# Refining an antibody against an ATP-cone domain-containing protein

The starting design is an antibody Fv, a pair of heavy-chain and light-chain variable domains, directed at an ATP-cone domain-containing protein. Every structure and outcome here comes from computational prediction, and none is measured in an experiment.

Target sequence: MPKTVIKKDGRKEPFIKEKIVVSAVKSGASVEVARDIAEKIEEHPKDEIKTLWIRKQVSDELKLHNPDWLKRWYSYDKNVKRLHKYGY

Starting design: VH: QVQLQQSGAELVRPGTSVKVSCKASGYDFYFNPMEWIKQRPGQGLEWIGVISPFNDYINYNEKFRVKATLTADKSSSTAYMQLSSLTSDDSAVYFCARWRDRYWGQGTLVTVSA VL: DIVMTQAAPSVPVTPGESVSISCRSSKSLQHESGTNRLFWFLQRPGQSPQVLIYRASNRASGVPDRFSGSGSGTAFTLRISRVEAEDVGVYYCMQTLERPNTFGSGTRLEIK

Computed backbone of the complex, before any changes:
């Protein structure tokens, strides 16, 4: 189960699923959907996972529920960070 | 729509090896972990292991660590499980399943017969 | 390994009535986040298993609301109200708290 997130620059941070929940809610998801997304990611079998993998999982889940949530997610992520073209 | 298409039934001799394939479509294979599960005829289910290609991770049920080898090929979006040194106890239906939502393939029957 | 026990190998039911299927674990399935890491699957004759319930009480997409999961810790129940012919099959519980993930032995639903 994830305990550490590996950032694009190689830096390591604690895995905090509440960050995923907040980001999904800001994109338009209900709290229940946002928690479900975050808990699915939390169930990943490896202790260390890459931020790019997390971003891909969140974007895929948002797209499945509502394409407008995905648009807002990309807008939010663009204003803070851009998705990596090759890593996703 | 997600599809997991497994290879066809195998009838094999004891002591040989077999490789089961699971071809994924309708989603990003490389970013989604794949699990493997054994079901013996008329019996329960056993978790074999999981492969997470993007995170460069494989984890086995210790019971299967020598028996099974999990691999993945990104270019063909195909997961593989090889079973070695086959015995009659290996006769079963083997499933691949997408870890994320536990969507299962159709299963592959392996029959080990002398 | 966590041992999952489904004490009843089969459960008969009259169409239109309700049934409950039990599952017990050898240790608590409650994760530190408060969620119980338990799945319920249905395997219909000749088919692969399909998810009904995840995290003990959440219905998977497309699963009718006559299926409900309950319980926590070491004791869990799948309830099926107004049983239909398509509900025939074997029901499995699975824990995902620890690896290896482990399954109950299954409970066959039989319509009388």
């Amino acid at each position: 189960m994830p305990k550490t997130v590996i950032k694009k620059d190689g830096r390591k941070e604690p895995f905090i699923k509440e960050k995923i929940v907040v980001s999904a809610v800001k994109s338009g998801a209900s709290v229940e959907v946002a928690r479900d997304i975050a808990e699915k990611i939390e169930e990943h079998p490896k202790d260390e996972i890459k931020t790019l993998w997390i971003r891909k999982q969140v974007s895929d889940e948002l797209k499945l529920h509502n394409p407008d949530w995905l648009k807002r997610w990309y807008s939010y992520d663009k204003n803070v960070k851009r998705l990596h073209k090759y890593g996703y | 729509q997600v599809q997991l298409q497994q290879s066809g039934a195998e009838l094999v001799r004891p002591g040989t090896s077999v490789k089961v394939s699971c071809k994924a479509s309708g989603y990003d294979f490389y970013f989604n972990p794949m699990e493997w599960i054994k079901q013996r005829p008329g019996q329960g289910l056993e978790w074999i292991g999981v492969i997470s290609p993007f995170n460069d991770y494989i984890n086995y049920n210790e019971k299967f660590r020598v028996k099974a080898t999990l691999t993945a090929d990104k270019s063909s979006s195909t997961a593989y499980m090889q079973l070695s040194s086959l015995t009659s106890d290996d006769s079963a239906v083997y499933f691949c399943a997408r870890w994320r939502d536990r969507y299962w393939g159709q299963g592959t029957l392996v029959t080990v017969s002398a | 390994d966590i041992v999952m026990t489904q004490a009843a190998p089969s459960v008969p039911v009259t169409p239109g009535e309700s049934v409950s299927i039990s599952c017990r674990s050898s240790k608590s399935l409650q994760h530190e986040s408060g969620t119980n890491r338990l799945f319920w699957f249905l395997q219909r004759p000749g088919q692969s298993p399909q998810v009904l319930i995840y995290r003990a009480s959440n219905r998977a997409s497309g699963v009718p609301d006559r299926f409900s999961g309950s319980g926590s810790g070491t004791a869990f129940t799948l309830r099926i109200s107004r049983v239909e012919a398509e509900d025939v099959g074997v029901y499995y519980c699975m824990q995902t708290l620890e690896r290896p993930n482990t399954f109950g032995s299954g409970t066959r639903l039989e319509i009388k």

Residues are numbered sequentially along each chain, not by an antibody convention.

The heavy chain covers the target's His44–Pro45–Lys46 loop and the helix bearing Trp53. Heavy-chain Phe31, Phe54, Asn55 and Trp99 gather around that tryptophan, while heavy-chain Asp28 forms a salt bridge with target Lys56. Light-chain Arg37 and Arg55 meet an acidic helical stretch of the target: Asp36, Glu39, Glu42 and Glu43.

Each round mutates the working design, the best one so far, which is replaced only when a variant outranks it.

## Round 1: Light-chain Arg37 and Arg99

Once light-chain arginine 37 goes to methionine and light-chain arginine 99 to glutamine, binding is expected to increase relative to the starting design.

In CDR-L1, Arg37 forms salt bridges with target Glu42 and Glu43; Met37 instead rests against target Met1 and Glu43. In CDR-L3, Arg99 hydrogen-bonds to the backbone of target Pro45, which Gln99 only grazes. Nearby, light-chain His31 now meets target Met1, and light-chain Ser33 hydrogen-bonds to target Lys17 and Glu42. A better-seated CDR-L1 may outweigh the lost salt bridges, though neither mutation can be credited alone. Both enter the working design.

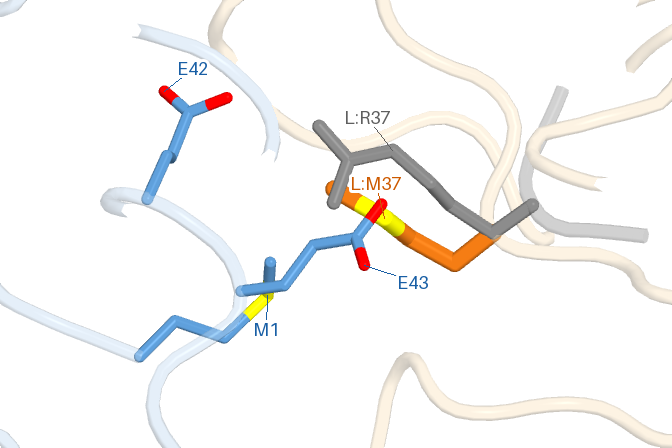
Light-chain arginine 37 to methionine beside target Met1, Glu42 and Glu43, with the old side chain gray, the new one orange and target residues blue. These views use one predicted model apiece and draw its polar contacts as dashes; the text goes by what most predictions agree on, which may be fewer bonds.

## Round 2: Light-chain Ser33

Compared with the working design, the binder carrying light-chain serine 33 to aspartate shows a large predicted loss of affinity.

No reliable pose emerges. Serine's hydroxyl bonds to both target Lys17 and Glu42. Aspartate could suit the lysine, but it probably repels the glutamate and cannot donate a hydrogen bond to it. Ser33 stays.

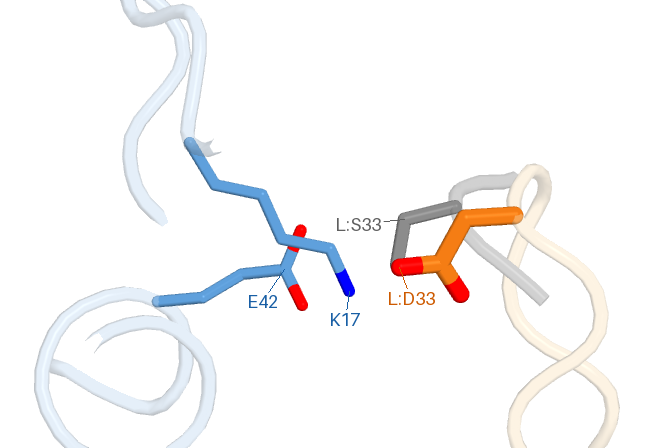
Light-chain serine 33 to aspartate, laid onto the earlier pose near target Lys17 and Glu42.

## Round 3: Heavy-chain Tyr57 and light-chain Ser33

Heavy-chain tyrosine 57 to lysine, together with light-chain serine 33 to threonine, gives far lower predicted affinity.

The variant cannot be placed with confidence. Tyr57, in CDR-H2, lies against target Pro45 and Lys46, so lysine would remove a ring and bring like charges together. Threonine keeps serine's hydroxyl but adds a methyl that might crowd it. Either could be responsible, and neither is kept.

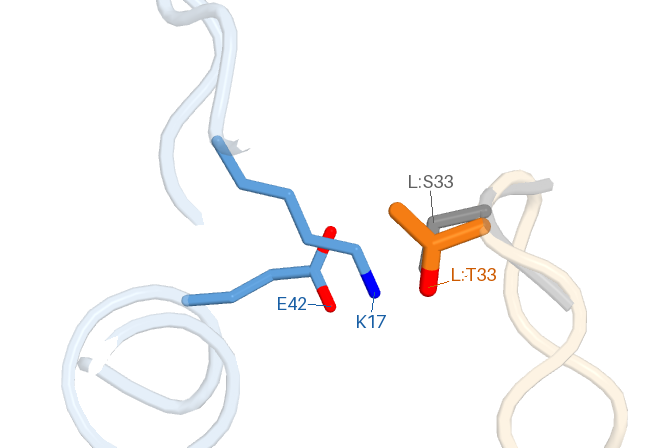
Light-chain serine 33 to threonine, laid onto the earlier pose near target Lys17 and Glu42.

## Round 4: Heavy-chain Phe54

With heavy-chain phenylalanine 54 to tryptophan, modelled binding deteriorates sharply.

This CDR-H2 phenylalanine nestles against target Lys50, Leu52 and Trp53 and makes a backbone hydrogen bond to Lys50. The variant has no trustworthy pose, perhaps because the larger ring system does not fit. Phe54 remains.

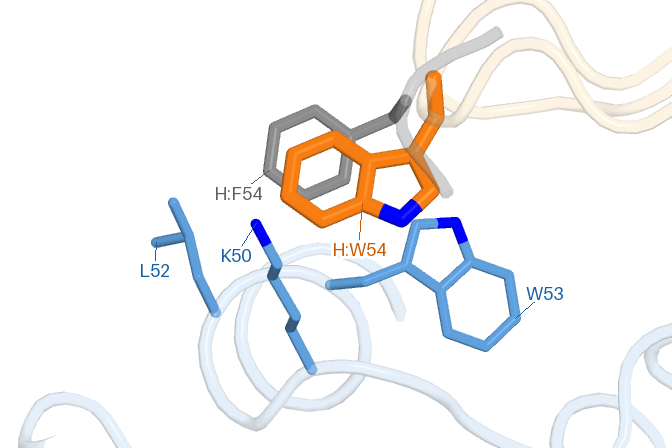
Heavy-chain phenylalanine 54 to tryptophan, with target Lys50, Leu52 and Trp53.

## Round 5: Light-chain His31

Computationally, the binder carrying light-chain histidine 31 to asparagine binds comparably to the working design.

His31 leans on target Met1 and Glu42, whereas the smaller asparagine hardly reaches them. Light-chain Glu32 takes over the Met1 contact and forms a salt bridge with target Lys3, which may compensate. With no clear gain, His31 stays.

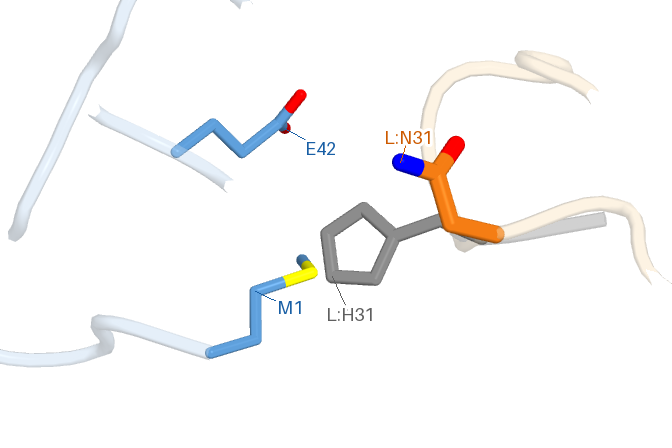
Light-chain histidine 31 to asparagine, with target Met1 and Glu42.

## Round 6: Heavy-chain Ser52

Once heavy-chain serine 52 becomes asparagine, binding is expected to fall steeply.

Ser52, in CDR-H2, hydrogen-bonds to target His44. Asparagine can make such bonds too, yet it yields no dependable pose, suggesting there is little room for a larger side chain. The mutation is dropped.

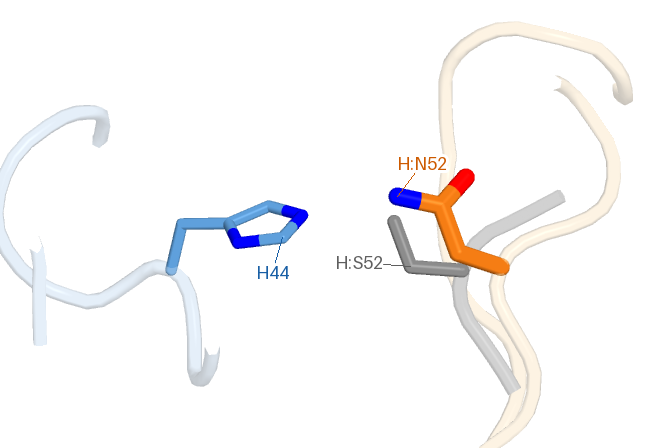
Heavy-chain serine 52 to asparagine, laid onto the earlier pose near target His44.

## Round 7: Heavy-chain Phe31 and Arg102

The binder carrying heavy-chain phenylalanine 31 to aspartate and heavy-chain arginine 102 to histidine shows a large loss of predicted affinity.

Phe31, in CDR-H1, lies against target Trp53 and Lys56, with backbone hydrogen bonds to Trp53 and Gln57. Arg102, in CDR-H3, sits near the like charge of target Lys40. Histidine might ease that repulsion, while aspartate removes a broad nonpolar surface. Without a credible pose, their effects cannot be separated here. Both are discarded.

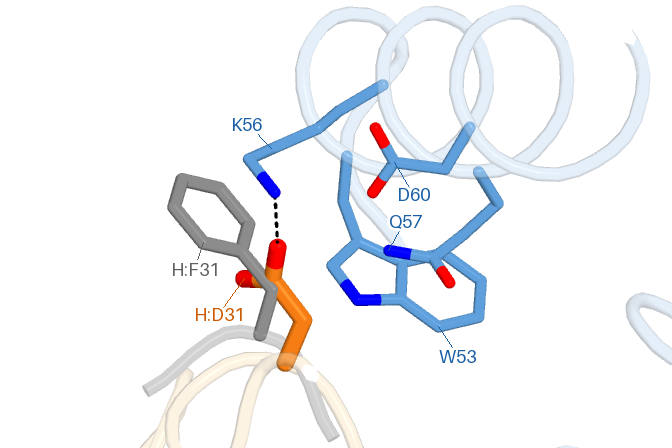
Heavy-chain phenylalanine 31 to aspartate, with target Trp53, Lys56, Gln57 and Asp60.

## Round 8: Heavy-chain Asn55

For heavy-chain asparagine 55 to arginine, predicted affinity is lower than the working design's.

Asn55, in CDR-H2, hydrogen-bonds to target His44, Lys46 and Lys50 and fits against Ile49 and Trp53. Arginine loses those bonds and lies along Lys50, its positive charge close to both lysines. Repulsion is a plausible cause, so far as the contacts show. Asn55 is retained.

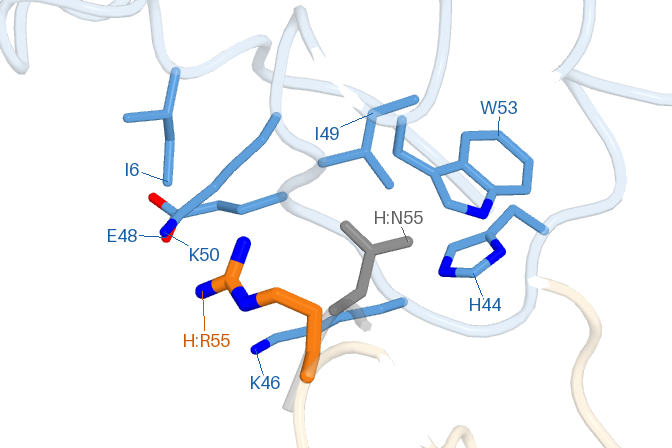
Heavy-chain asparagine 55 to arginine, with target His44, Lys46, Ile49, Lys50 and Trp53.

## Round 9: Heavy-chain Pro33

With heavy-chain proline 33 to glutamate, computed binding deteriorates greatly.

Pro33, in CDR-H1, only brushes target His44, so lost contact hardly explains why the pose becomes uncertain. Proline may hold its loop in shape, or a long, charged side chain may not fit. Pro33 stays.

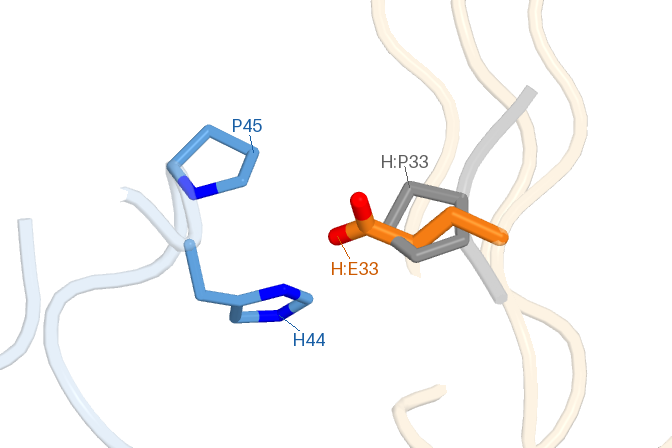
Heavy-chain proline 33 to glutamate, with target His44 and Pro45.

## Round 10: Heavy-chain Phe31

Computationally, heavy-chain phenylalanine 31 to aspartate on its own binds much less favorably than the working design.

Again no reliable pose forms, so this mutation is enough to account for round 7. The ring's packing against target Trp53 and Lys56 seems to matter more than any attraction between aspartate and that lysine. Phe31 remains.

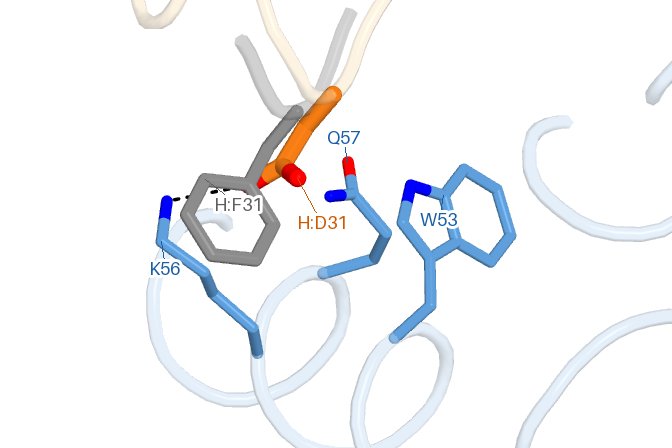
Heavy-chain phenylalanine 31 to aspartate, with target Trp53, Lys56 and Gln57.

## Round 11: Heavy-chain Asn55

Once heavy-chain asparagine 55 becomes glutamate, binding is expected to increase.

Glutamate keeps the hydrogen bond to target His44 and settles against Lys46, giving up asparagine's other contacts. As with arginine, heavy-chain Pro33 and Trp99 gain contact with target Pro45, while heavy-chain Ser52 loses its bond to target His44 and heavy-chain Asp56 its salt bridge to target Lys50. Since those shifts accompany opposite outcomes, the likelier explanation is a negative charge among the target's lysines, with the His44 bond preserved. Glu55 joins the working design.

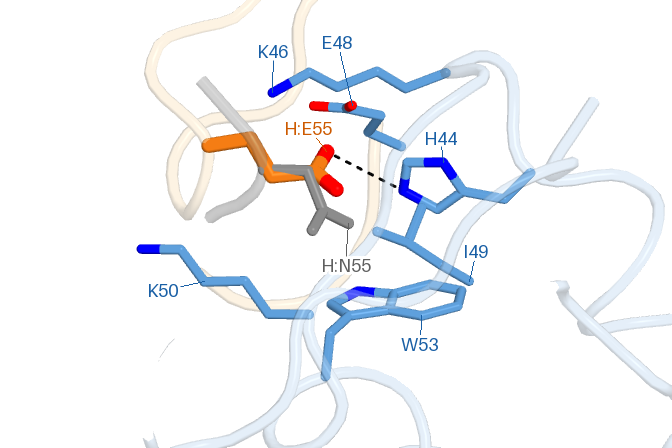
Heavy-chain asparagine 55 to glutamate, with target His44, Lys46, Ile49, Lys50 and Trp53.

## Round 12: Heavy-chain Phe31

Compared with the working design, heavy-chain phenylalanine 31 to tyrosine brings essentially no change in predicted affinity.

Tyrosine keeps the backbone bonds to target Trp53 and Gln57 and the contact with Lys56, and it restores packing on Trp53. Set beside the aspartate result, this suggests that the ring matters and the hydroxyl adds little. Phe31 is kept.

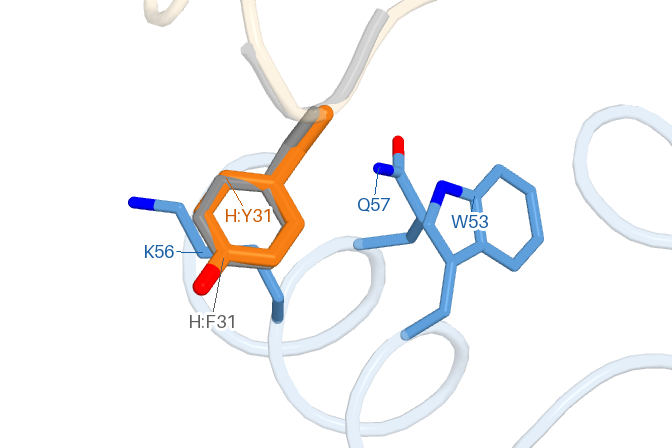
Heavy-chain phenylalanine 31 to tyrosine, with target Trp53, Lys56 and Gln57.

## Round 13: Heavy-chain Arg102

For heavy-chain arginine 102 to tyrosine, predicted affinity is far lower.

In the current working design, Arg102 forms a salt bridge with target Glu43; tyrosine finds no lasting partner. Light-chain Ser33 also loses its bond to target Lys17, and light-chain Phe39 its contact with target Glu43. The damage may therefore reflect a wider disturbance than one missing salt bridge. Arg102 stays.

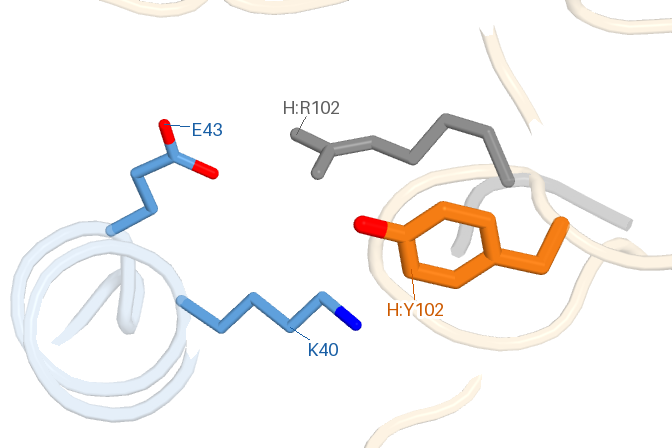
Heavy-chain arginine 102 to tyrosine, with target Lys40 and Glu43.

## Round 14: Heavy-chain Tyr57

With heavy-chain tyrosine 57 to proline, modelled binding deteriorates severely.

The ring's packing on target Lys46 gives way to a backbone hydrogen bond, and heavy-chain Glu55 loses hold of target His44 and Lys46. Proline probably distorts CDR-H2 as well as removing the ring. The mutation is dropped.

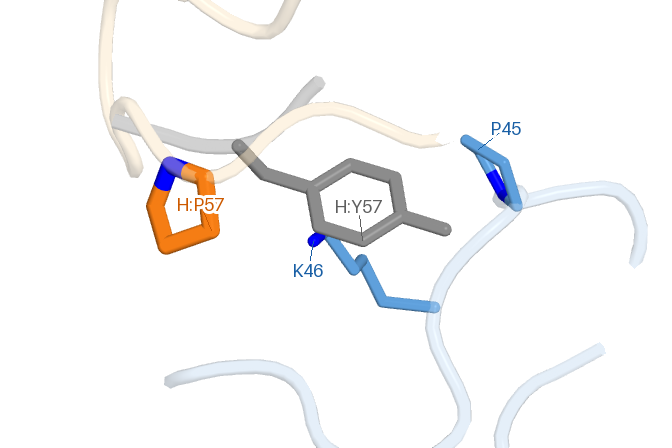
Heavy-chain tyrosine 57 to proline, with target Pro45 and Lys46.

## Round 15: Heavy-chain Trp99

Computationally, the binder carrying heavy-chain tryptophan 99 to valine binds about as well as the working design.

Trp99, in CDR-H3, touches target Lys40, Glu43, His44, Pro45 and Trp53 and hydrogen-bonds to the Glu43 backbone. Valine makes no persistent contact, and the salt bridges from heavy-chain Arg100 and Arg102 to the target also disappear. The contacts do not explain the level outcome, a reminder that a well-connected residue need not be essential. Trp99 is retained.

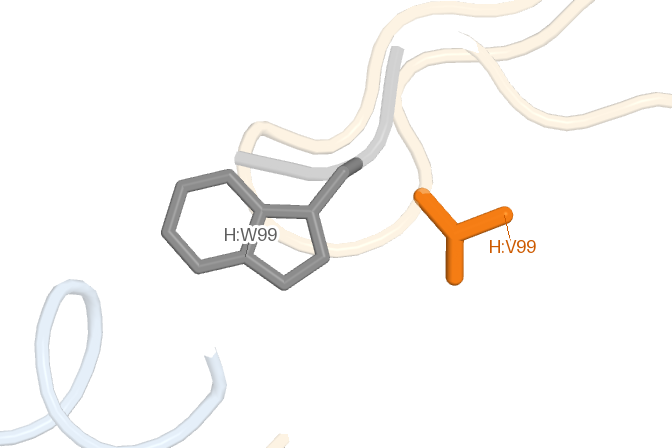
Heavy-chain tryptophan 99 to valine, with the old binder laid onto the new pose and no target residue near enough to draw.

## Round 16: Light-chain Thr35

Once light-chain threonine 35 becomes isoleucine, binding is expected to stay roughly level.

This CDR-L1 position trades a hydrogen bond to target Lys17 for packing against Glu39. Heavy-chain Glu55 gains a salt bridge with target Lys46, while heavy-chain Pro33 and Val50 slip off target Pro45. Gains and losses appear to cancel, and Thr35 stays.

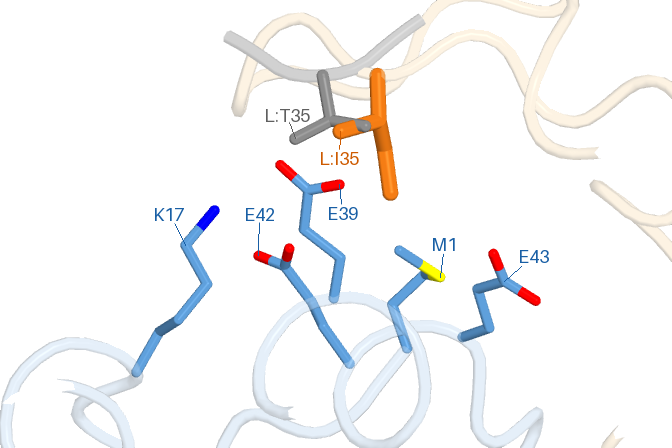
Light-chain threonine 35 to isoleucine, with target Lys17, Glu39, Glu42 and Glu43.

## Round 17: Heavy-chain Pro33

Compared with the working design, heavy-chain proline 33 to lysine shows a large predicted loss of affinity.

Pro33 now rests on target Pro45. Lysine instead reaches His44 and hydrogen-bonds to it, but heavy-chain Val50, Glu55 and Trp99 each lose a target contact. Since both charges fare badly here, proline's compactness or rigidity is probably what counts. Pro33 remains.

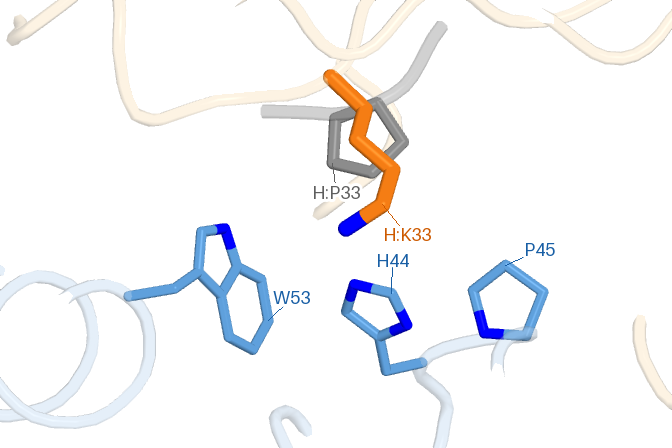
Heavy-chain proline 33 to lysine, with target His44, Pro45 and Trp53.

## Round 18: Heavy-chain Arg100

For heavy-chain arginine 100 to histidine, predicted affinity is higher.

Arg100, in CDR-H3, forms salt bridges with target Asp60 and Glu61 but also presses against the positive Lys40. Histidine gives up the bridges and lies against Lys40 and Trp53. Light-chain Gln99 gains a bond to the target Pro45 backbone, while heavy-chain Arg102 loses its salt bridge to target Glu43. A compact, mostly neutral ring may help by easing repulsion and adding packing. His100 is carried forward.

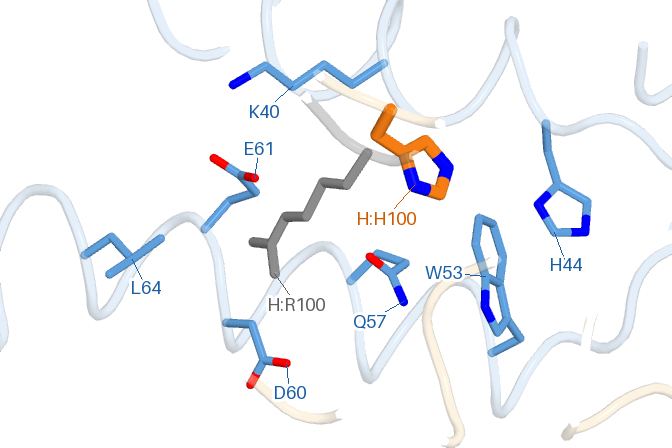
Heavy-chain arginine 100 to histidine, with target Lys40, Trp53, Asp60 and Glu61.

## The final design

The best design combines light-chain Met37 and Gln99 with heavy-chain Glu55 and His100. It is predicted to bind far better than the starting design, and its interface is modelled with confidence.

Final design: VH: QVQLQQSGAELVRPGTSVKVSCKASGYDFYFNPMEWIKQRPGQGLEWIGVISPFEDYINYNEKFRVKATLTADKSSSTAYMQLSSLTSDDSAVYFCARWHDRYWGQGTLVTVSA VL: DIVMTQAAPSVPVTPGESVSISCRSSKSLQHESGTNMLFWFLQRPGQSPQVLIYRASNRASGVPDRFSGSGSGTAFTLRISRVEAEDVGVYYCMQTLEQPNTFGSGTRLEIK

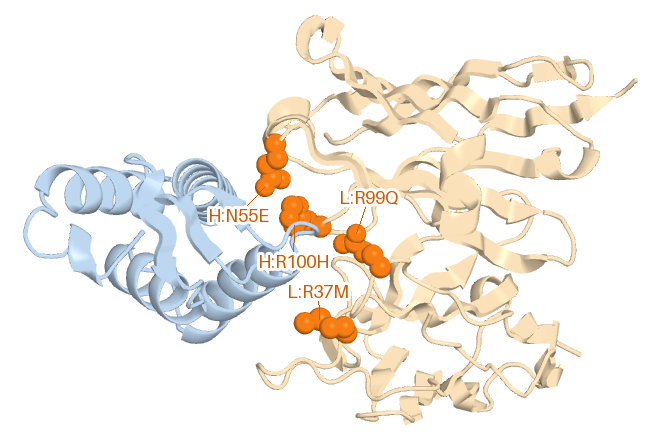
The final complex, with the target pale blue, the binder pale orange and the side chains that differ from the start as orange spheres.

## What this target wants

Around target Trp53, the predictions favor rings of the right size: phenylalanine or tyrosine at heavy-chain 31, phenylalanine at heavy-chain 54 and histidine at heavy-chain 100. At the target's His44–Lys46 loop, they favor glutamate at heavy-chain 55, supported by heavy-chain Pro33, Ser52 and Tyr57.

Along the target's acidic helix, light-chain Arg55 keeps its salt bridges, though it is never varied, and light-chain Ser33 supplies a small hydrogen-bond donor. Light-chain Met37 and Gln99 are favored as a pair. Heavy-chain Arg102 is preferred to tyrosine, although its salt bridge appears dispensable. Heavy-chain 99 and light-chain 31 and 35 tolerate the substitutions tried.

The predictions discourage positive charge beside target Lys46 and Lys50, aspartate at heavy-chain 31 or light-chain 33, larger side chains at heavy-chain 33, 52 and 54, and proline at heavy-chain 57. Throughout, they favor close fit and compatible local charge over simply accumulating salt bridges.